Nanobody edits at the interface with ribonuclease VapC

The target is the bacterial ribonuclease VapC, with the sequence: MAALLLDTCAVLWIANGEDVSQPCRQAVDEAAQNDEILISPITAWEIGTLVRKGRIALSMAPDAWFDAALALPGMRLAPMPPRTLIASAFLPGTPPTDPADRIIAATARAEGLVLVTRDKWLLSYGEEGHVRVLPC

The starting binder is a nanobody, numbered sequentially along its chain: EVQLVESGGGLVQAGGSLGLSCSASGLIFIFKAMGWYRQAPGKQREFVARIDPVGDTNYADTVKGRFTISRDNAKNTVYLQMNSLKPEDTAVYYCSSETISGREYWGQGTLVTVSS

Co-folded model of the target and the binder:
């Protein structure tokens, strides 16, 4: 059983009830049983930024929305120590250029997590072998 | 695709009891608030009961103390135990699923008839 890290878009899809693949549903159910679905603190910053820029609309204030997402069964906050933040600047291979994506990738690497994503750059980085990914 | 399938409806005498169940598929059940609504002929659909992902429950005033909502996450199933039934409880009962963003899915409904 693998512990999961959700990227920012994956948190939004899951919260919005969008269709996800059967393997993704199964992986999420299994990780939830062990309290091993993680969300990065950087996702809170990304959601706040997306709302401010008008890129998404939420049904409640962004902080309340994030708290509700974290309260879902099996969800917990991933660590984000300075060491991981520094590592995000020095990722091997062809990492994403976006700072939040780099931090999420570095978190998945440091914590041994499978990164749940549809982002083509993160999926490509996973194909290079630098992070384990699960497309949803 | 998301499917909610209700069962357990039927005819029951006033004062009796009936248990409804709703099986969910195609969704991540543990993340959903589940609920029951009902619609009597010629009336608007009304809220009956709700249970959130962590098990907290809410009830309409008209059913408090008589109805109990529960969930079994292992079976992807939500239940409504209806006791002390009254003719006014006669309606089609609908199972609902809701995300934290308010997106809703609905079942096709099951008829409950309470006779005098």
């Amino acid at each position: 059983m693998a512990a999961l890290l959700l990227d920012t878009c994956a948190v939004l899809w899951i919260a919005n009830g969008e269709d996800v693949s059967q393997p993704c549903r199964q992986a999420v159910d299994e990780a939830a049983q062990n309290d091993e679905i993680l969300i990065s603190p950087i996702t809170a910053w990304e959601i706040g930024t997306l709302v401010r820029k008008g890129r998404i609309a939420l049904s409640m204030a962004p902080d309340a929305w994030f708290d509700a997402a974290l309260a879902l069964p099996g969800m917990r906050l991933a660590p984000m120590p300075p060491r991981t933040l520094i590592a995000s600047a020095f990722l091997p291979g062809t990492p994403p250029t976006d700072p939040a994506d780099r931090i999420i990738a570095a978190t998945a690497r440091a914590e041994g997590l499978v990164l749940v994503t549809r982002d083509k750059w993160l999926l490509s980085y996973g194909e290079e072998g630098h992070v384990r990914v699960l497309p949803c | 695709e998301v499917q909610l399938v209700e069962s357990g409806g039927g005819l029951v005498q006033a004062g009796g009891s009936l248990g409804l169940s709703c099986s969910a598929s195609g969704l991540i059940f543990i993340f959903k608030a589940m609920g029951w609504y009902r619609q009597a002929p010629g009336k608007q659909r009304e809220f009956v009961a709700r249970i959130d992902p962590v098990g907290d429950t809410n009830y309409a005033d008209t059913v408090k103390g008589r109805f109990t909502i529960s969930r079994d996450n292992a079976k992807n199933t939500v239940y409504l135990q209806m006791n002390s039934l009254k003719p006014e409880d006669t309606a089609v009962y609908y199972c609902s699923s809701e995300t934290i963003s308010g997106r809703e899915y609905w079942g096709q409904g099951t008829l409950v008839t309470v006779s005098s």

All structures and binding effects described here, however plausible, are computed predictions and not measurements.

The first mutant carries K32N in the binder's CDR1, where Lys32 only grazes the target's Ile14 and Gly17. With K32N in place, the binder is predicted to outperform the starting design. Asn32 has no lasting contact with the target, and the binder's Ile100 loses a backbone hydrogen bond to the target's Ser59, so the contacts do not explain the gain. The mutant becomes the running best.

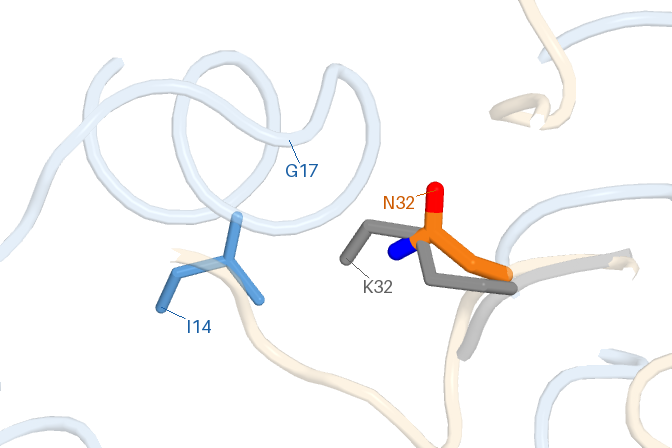
K32N near the target's Ile14 and Gly17, with the old side chain in gray, the new one in orange and target residues in blue. Here and below, any dashes link polar atoms that lie close in one sampled model; the text follows the consensus of the predictions, so the two can differ.

The edit I28D replaces a CDR1 isoleucine that rests against the target's helical residues Ile14, Arg25 and Val28. With I28D, the binder may well bind much less avidly than the running best, according to the prediction. No reliable pose emerges. A short, charged side chain probably cannot cover this largely nonpolar patch, even with an arginine nearby, and the edit is dropped.

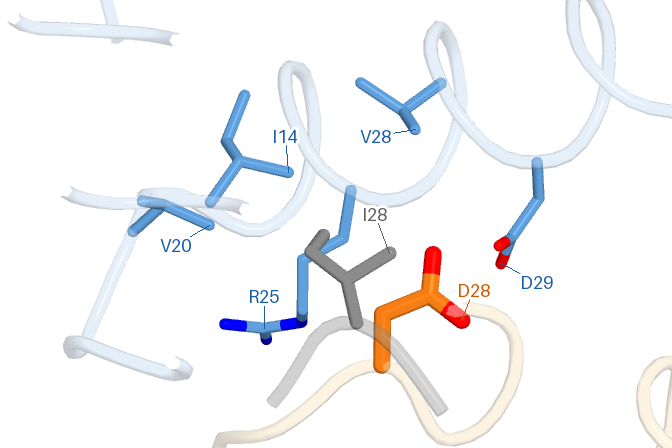
I28D laid onto the earlier design's pose, with the target's Ile14, Val20, Arg25, Val28 and Asp29.

F31S changes the binder's Phe31, a CDR1 residue whose ring lies among the target's Ile14, Val28, Ile37, Leu72, Pro73 and Met75. The edit yields a binder that is expected to grip the target less firmly than the running best. Its position on the target is uncertain. Serine presumably leaves this hydrophobic pocket mostly empty, and Phe31 stays.

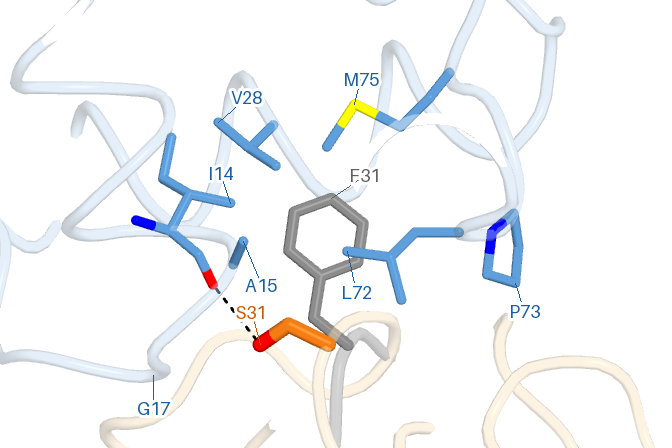
F31S with the target's Ile14, Ala15, Gly17, Val28, Leu72, Pro73 and Met75.

In CDR3, I100T alters an isoleucine that packs against the target's Ala15, Trp65, Ala68 and Ala69, all in helices. The predicted interface for I100T is likely much worse than that of the running best. The mutant has no dependable pose. Threonine keeps the branched shape of isoleucine but is smaller and carries a hydroxyl, which probably suits this nonpolar surface poorly. The edit is set aside.

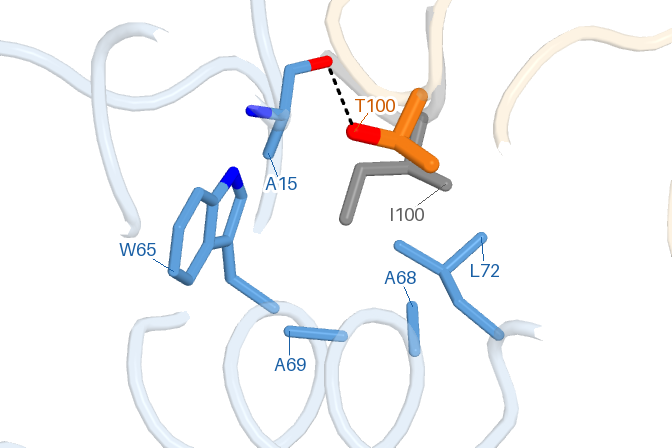
I100T with the target's Ala15, Trp65, Ala68, Ala69 and Leu72.

P53L lies in CDR2, where the binder's Pro53 sits against Leu72 and Pro73 in a target loop. With this edit, predicted binding stays about where it is. Leu53 only brushes the same two residues, while the binder's Ile30 picks up the target's Pro73 and its Phe31 loses the target's Ile37. These small shifts may cancel out, and the running best keeps Pro53.

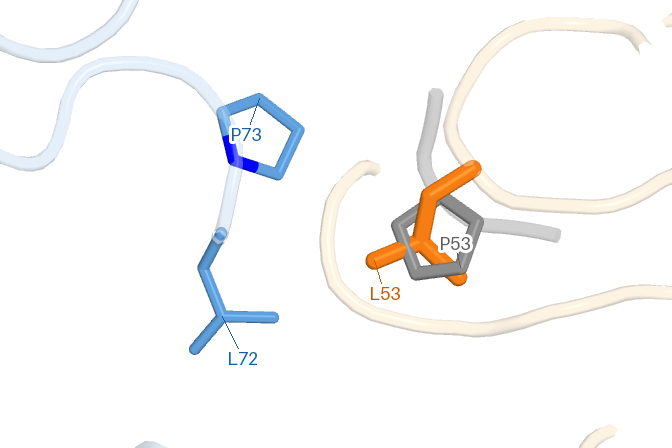
P53L with the target's Leu72 and Pro73.

The next mutant combines I28F and S101N. The binder's Ile28 touches the target's Ile14, Arg25 and Val28, while Ser101 in CDR3 hydrogen-bonds to the target's Asn16 and Trp65 and, through its backbone, to Ser59. With the two edits, predicted affinity rises sharply. Phe28 keeps the isoleucine's partners and also reaches Val20. Asn101 hydrogen-bonds to Asn16, Ser59 and Trp65 and to the backbones of Ala57 and Ser59. It also forms a backbone-to-backbone bond with Ala15 and packs against Ala15 and Leu58.

Elsewhere in this mutant, the binder's Ile30 and Phe31 gain the target's Pro73 and Ala32, respectively. Ile100 recovers its bond to Ser59 but loses Trp65, and Thr99 stops packing against Asn16. A larger ring on a nonpolar patch and an amide that both donates and accepts hydrogen bonds are each plausible sources of the gain, but their shares cannot be separated. Both edits enter the running best.

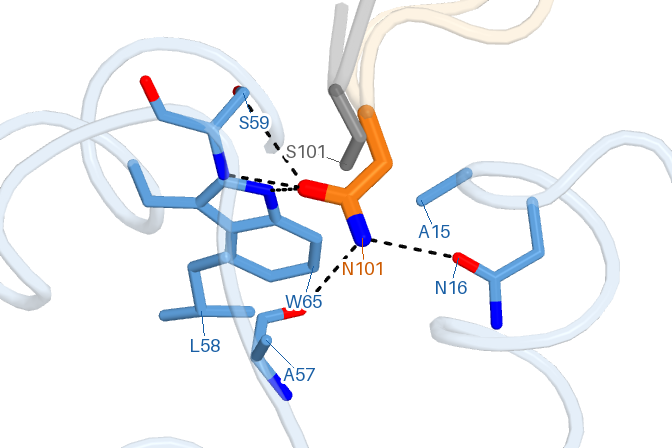
S101N with the target's Ala15, Asn16, Ala57, Leu58, Ser59 and Trp65.

T99K replaces the CDR3 threonine that hydrogen-bonds to the backbone of the target's Ala15. With T99K in place, the binder is predicted to underperform the running best by a wide margin. The modelling settles on no trustworthy pose. A long, charged lysine is probably unable to reproduce a bond made so close to the binder's main chain, and Thr99 is retained.

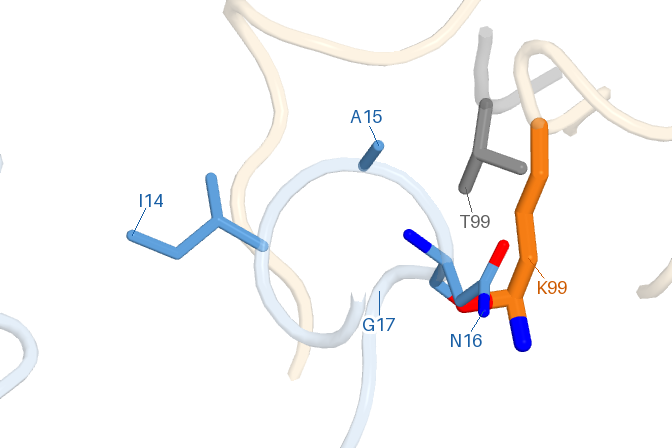
T99K with the target's Ile14, Ala15, Asn16 and Gly17.

F31S is next paired with N101S. In the running best, Phe31 contacts the target's Ile14, Val28, Ala32, Leu72 and Met75, and Asn101 holds the hydrogen-bond network around the target's Asn16, Ser59 and Trp65. With both edits, the binder is expected to bind far less avidly. Its placement on the target is unresolved. F31S alone was already unfavorable in an earlier background, so the cost of returning to Ser101 cannot be read from this mutant. Neither edit is kept.

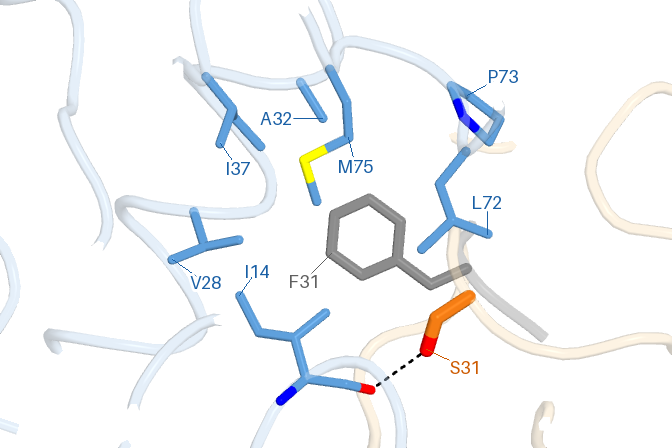
F31S with the target's Ile14, Val28, Ala32, Ile37, Leu72, Pro73 and Met75.

Y105R changes a CDR3 tyrosine that hydrogen-bonds to the backbone of Gly17 in a target loop. It yields a binder that is predicted to grip about as firmly as the running best. Arg105 bonds to the same backbone, which suggests that a long hydrogen-bond donor is enough here and the ring is dispensable. Tyr105 remains.

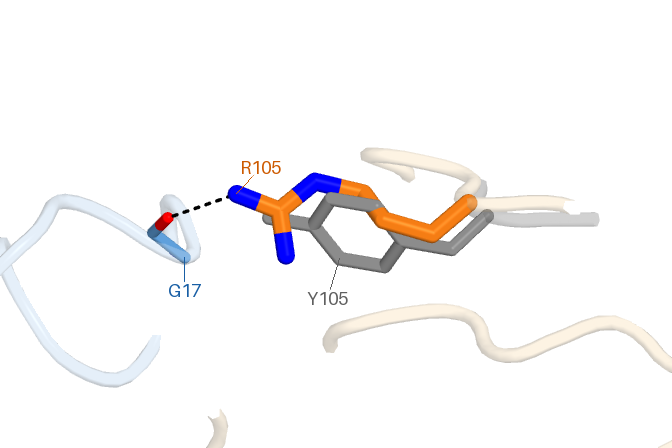
Y105R with the target's Gly17.

I100T is now made in the current background, where Ile100 packs against the target's Ala15, Ala68 and Ala69 and bonds through its backbone to Ser59. The computed interface is likely far worse than that of the running best. Thr100 keeps the Ser59 bond, touches Ala15 and Trp65 and adds a backbone-to-backbone bond with Ala15, but it loses Ala68 and Ala69. The extra hydrogen bond apparently cannot make up for the smaller nonpolar surface, and the edit is again discarded.

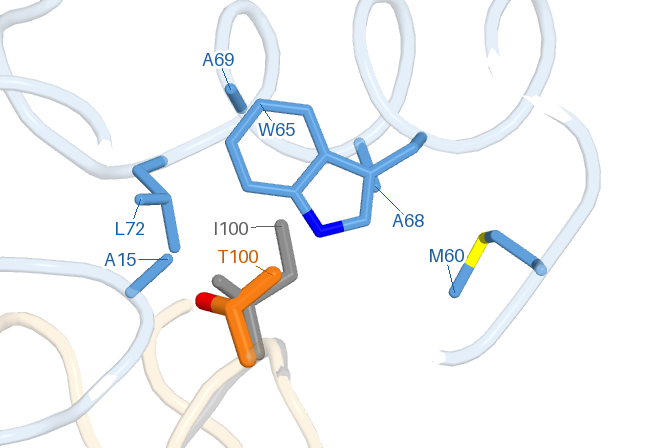
I100T with the target's Ala15, Met60, Trp65, Ala68, Ala69 and Leu72.

I100L changes the same isoleucine, with its contacts to the target's Ala15, Ala68, Ala69 and Ser59, to its isomer. With this edit, predicted binding goes up. Leu100 trades Ala68 for Trp65 and keeps the other contacts, and the binder's Asn101 now also packs against Trp65. Leucine is similarly hydrophobic but branches farther from the backbone, which may fit better beside the tryptophan ring. This mutant becomes the running best.

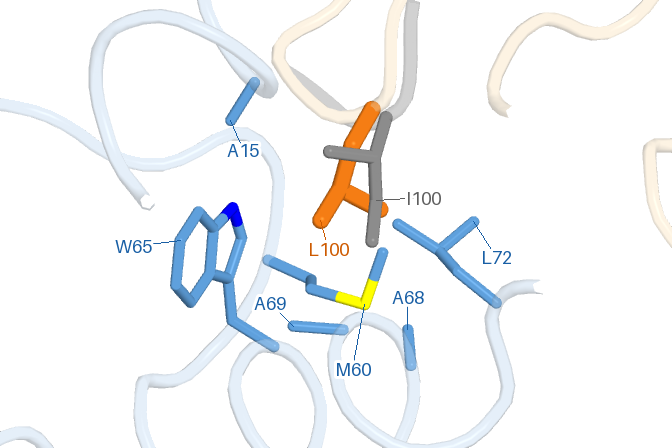
I100L with the target's Ala15, Met60, Trp65, Ala68, Ala69 and Leu72.

D56E lengthens a CDR2 aspartate that has no persistent contact with the target. With this edit, the binder's predicted affinity holds roughly steady. Glu56 also stays clear of the target, as might be expected of a conservative change away from the interface. The running best is unchanged.

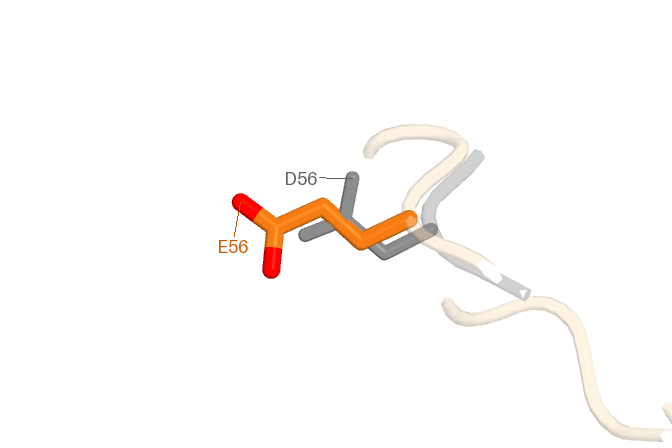
D56E, with no target residue close enough to be drawn.

I30F enlarges the binder's Ile30, a CDR1 residue that lies against the target's Ala32 and Pro73. With I30F in place, the binder is predicted to underperform the running best. Phe30 keeps Ala32 but exchanges Pro73 for Gln33. The binder's Gly26 gains a backbone hydrogen bond to the target's Arg25, while Phe31 loses the target's Ile37. The bulkier ring may disturb the seating of its neighbor in the pocket, and Ile30 stays.

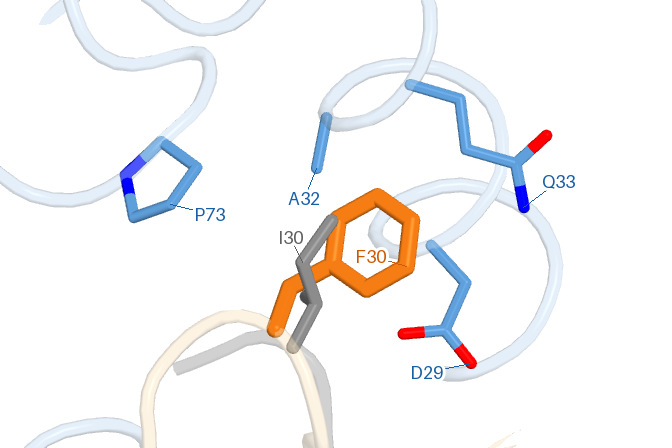
I30F with the target's Asp29, Ala32, Gln33 and Pro73.

F31S is then made alone in the running best, where Phe31 contacts the target's Ile14, Val28, Ala32, Ile37, Leu72 and Met75. With F31S, the binder is expected to bind much less avidly. Ser31 hydrogen-bonds to the backbone of Ile14 but retains only Leu72 of its packing partners. In CDR3, Asn101 stops packing against the target's Trp65, and Arg103 loses a hydrogen bond to the backbone of the target's Gly17. A polar bond seems a poor substitute for a filled hydrophobic pocket, and the edit is rejected.

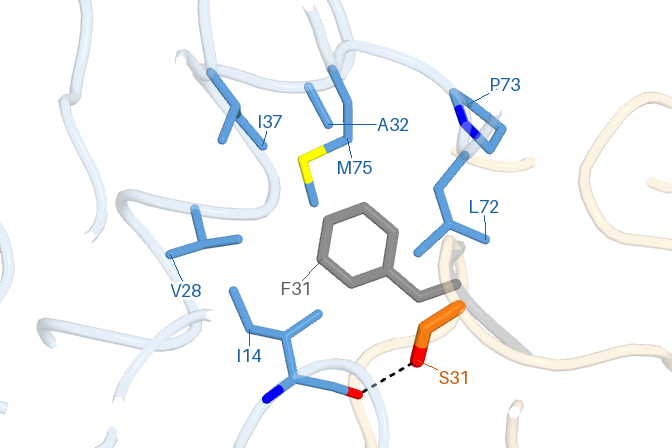
F31S with the target's Ile14, Val28, Ala32, Ile37, Leu72, Pro73 and Met75.

T99R puts arginine in place of the binder's Thr99, which still bonds to the backbone of the target's Ala15. It yields a binder that is predicted to grip far less firmly than the running best. Arg99 instead lies against Asn16 and Gly17 and bonds to the Gly17 backbone. The binder's Asn101 gains packing against Asn16, Phe31 exchanges Ala32 for Pro73, and Ile30 loses both Ala32 and Pro73. As with lysine, a long, charged side chain appears to be a poor fit, here forfeiting the Ala15 bond and perhaps shifting CDR1. Thr99 is kept.

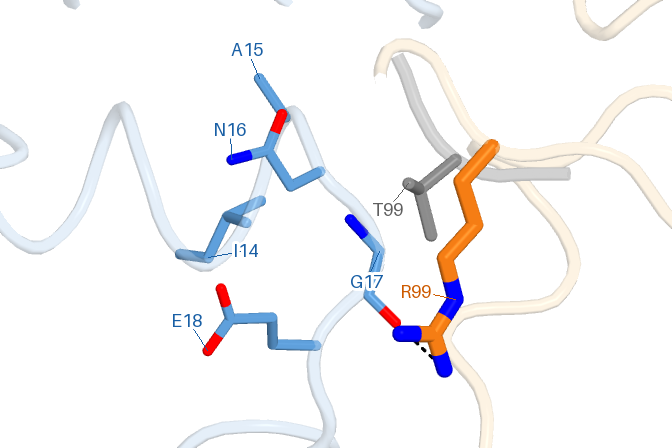
T99R with the target's Ile14, Ala15, Asn16, Gly17 and Glu18.

I30F and F31Y are made together in CDR1. The binder's Ile30 touches the target's Ala32 and Pro73, and Phe31 occupies the pocket formed by Ile14, Val28, Ala32, Ile37, Leu72 and Met75. The predicted interface for the pair is likely much worse than that of the running best. Phe30 keeps both partners and adds Gln33. Tyr31 packs against Pro73 and bonds to its backbone but loses Val28 and Ile37. The hydroxyl may draw the ring out of its nonpolar seat, although I30F is unfavorable by itself and F31Y is not tested alone. Neither edit is adopted.

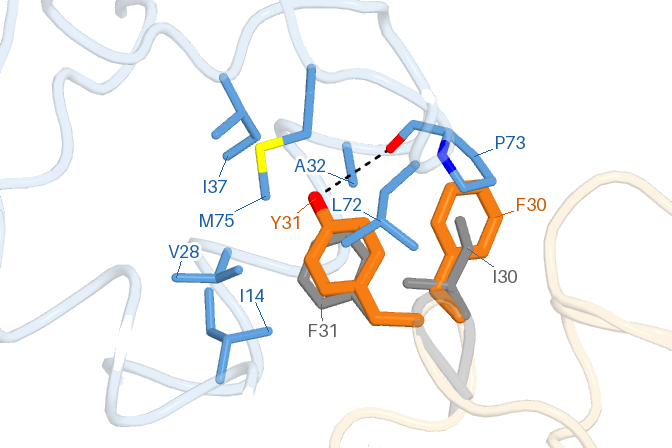
F31Y and I30F with the target's Ile14, Val28, Ala32, Ile37, Leu72, Pro73 and Met75.

The best design overall carries I28F, K32N, I100L and S101N. It has a confidently modelled interface and is predicted to bind far better than the starting nanobody. Its sequence is: EVQLVESGGGLVQAGGSLGLSCSASGLFFIFNAMGWYRQAPGKQREFVARIDPVGDTNYADTVKGRFTISRDNAKNTVYLQMNSLKPEDTAVYYCSSETLNGREYWGQGTLVTVSS

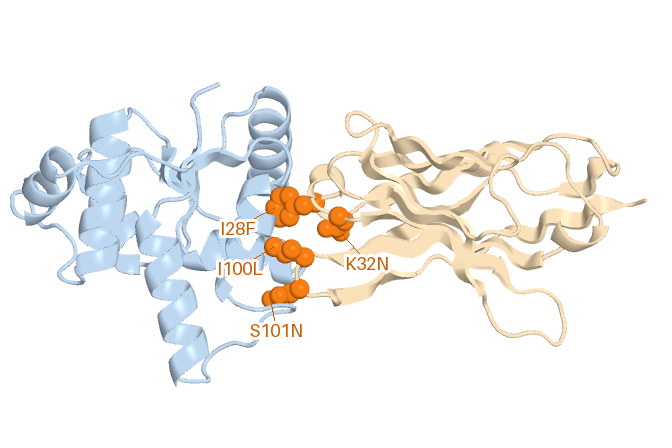
The final complex, with the target in pale blue, the binder in pale orange and the side chains that differ from the start as orange spheres.

Against this target, the predictions favor hydrophobic side chains from both CDR1 and CDR3. In CDR1, they favor Phe31 in the pocket around the target's Ile14, Val28, Ile37, Leu72 and Met75, with Ile30 beside it and a large nonpolar residue at position 28 covering Ile14, Val20, Arg25 and Val28. In CDR3, they favor Leu100 against the target's Ala15, Trp65 and Ala69, flanked by compact hydrogen-bonding residues. Thr99 reaches the Ala15 backbone, and Asn101 links Asn16, Trp65 and the loop from Ala57 to Ser59, although the benefit of Asn101 is seen only together with Phe28. Asparagine is preferred to lysine at binder position 32 for reasons that remain unclear, and positions 53, 56 and 105 tolerate the substitutions tried. The predictions disfavor aspartate at 28, phenylalanine at 30, serine and possibly tyrosine at 31, long basic side chains at 99 and threonine at 100. They also weigh against giving up hydrophobic packing for a new hydrogen bond.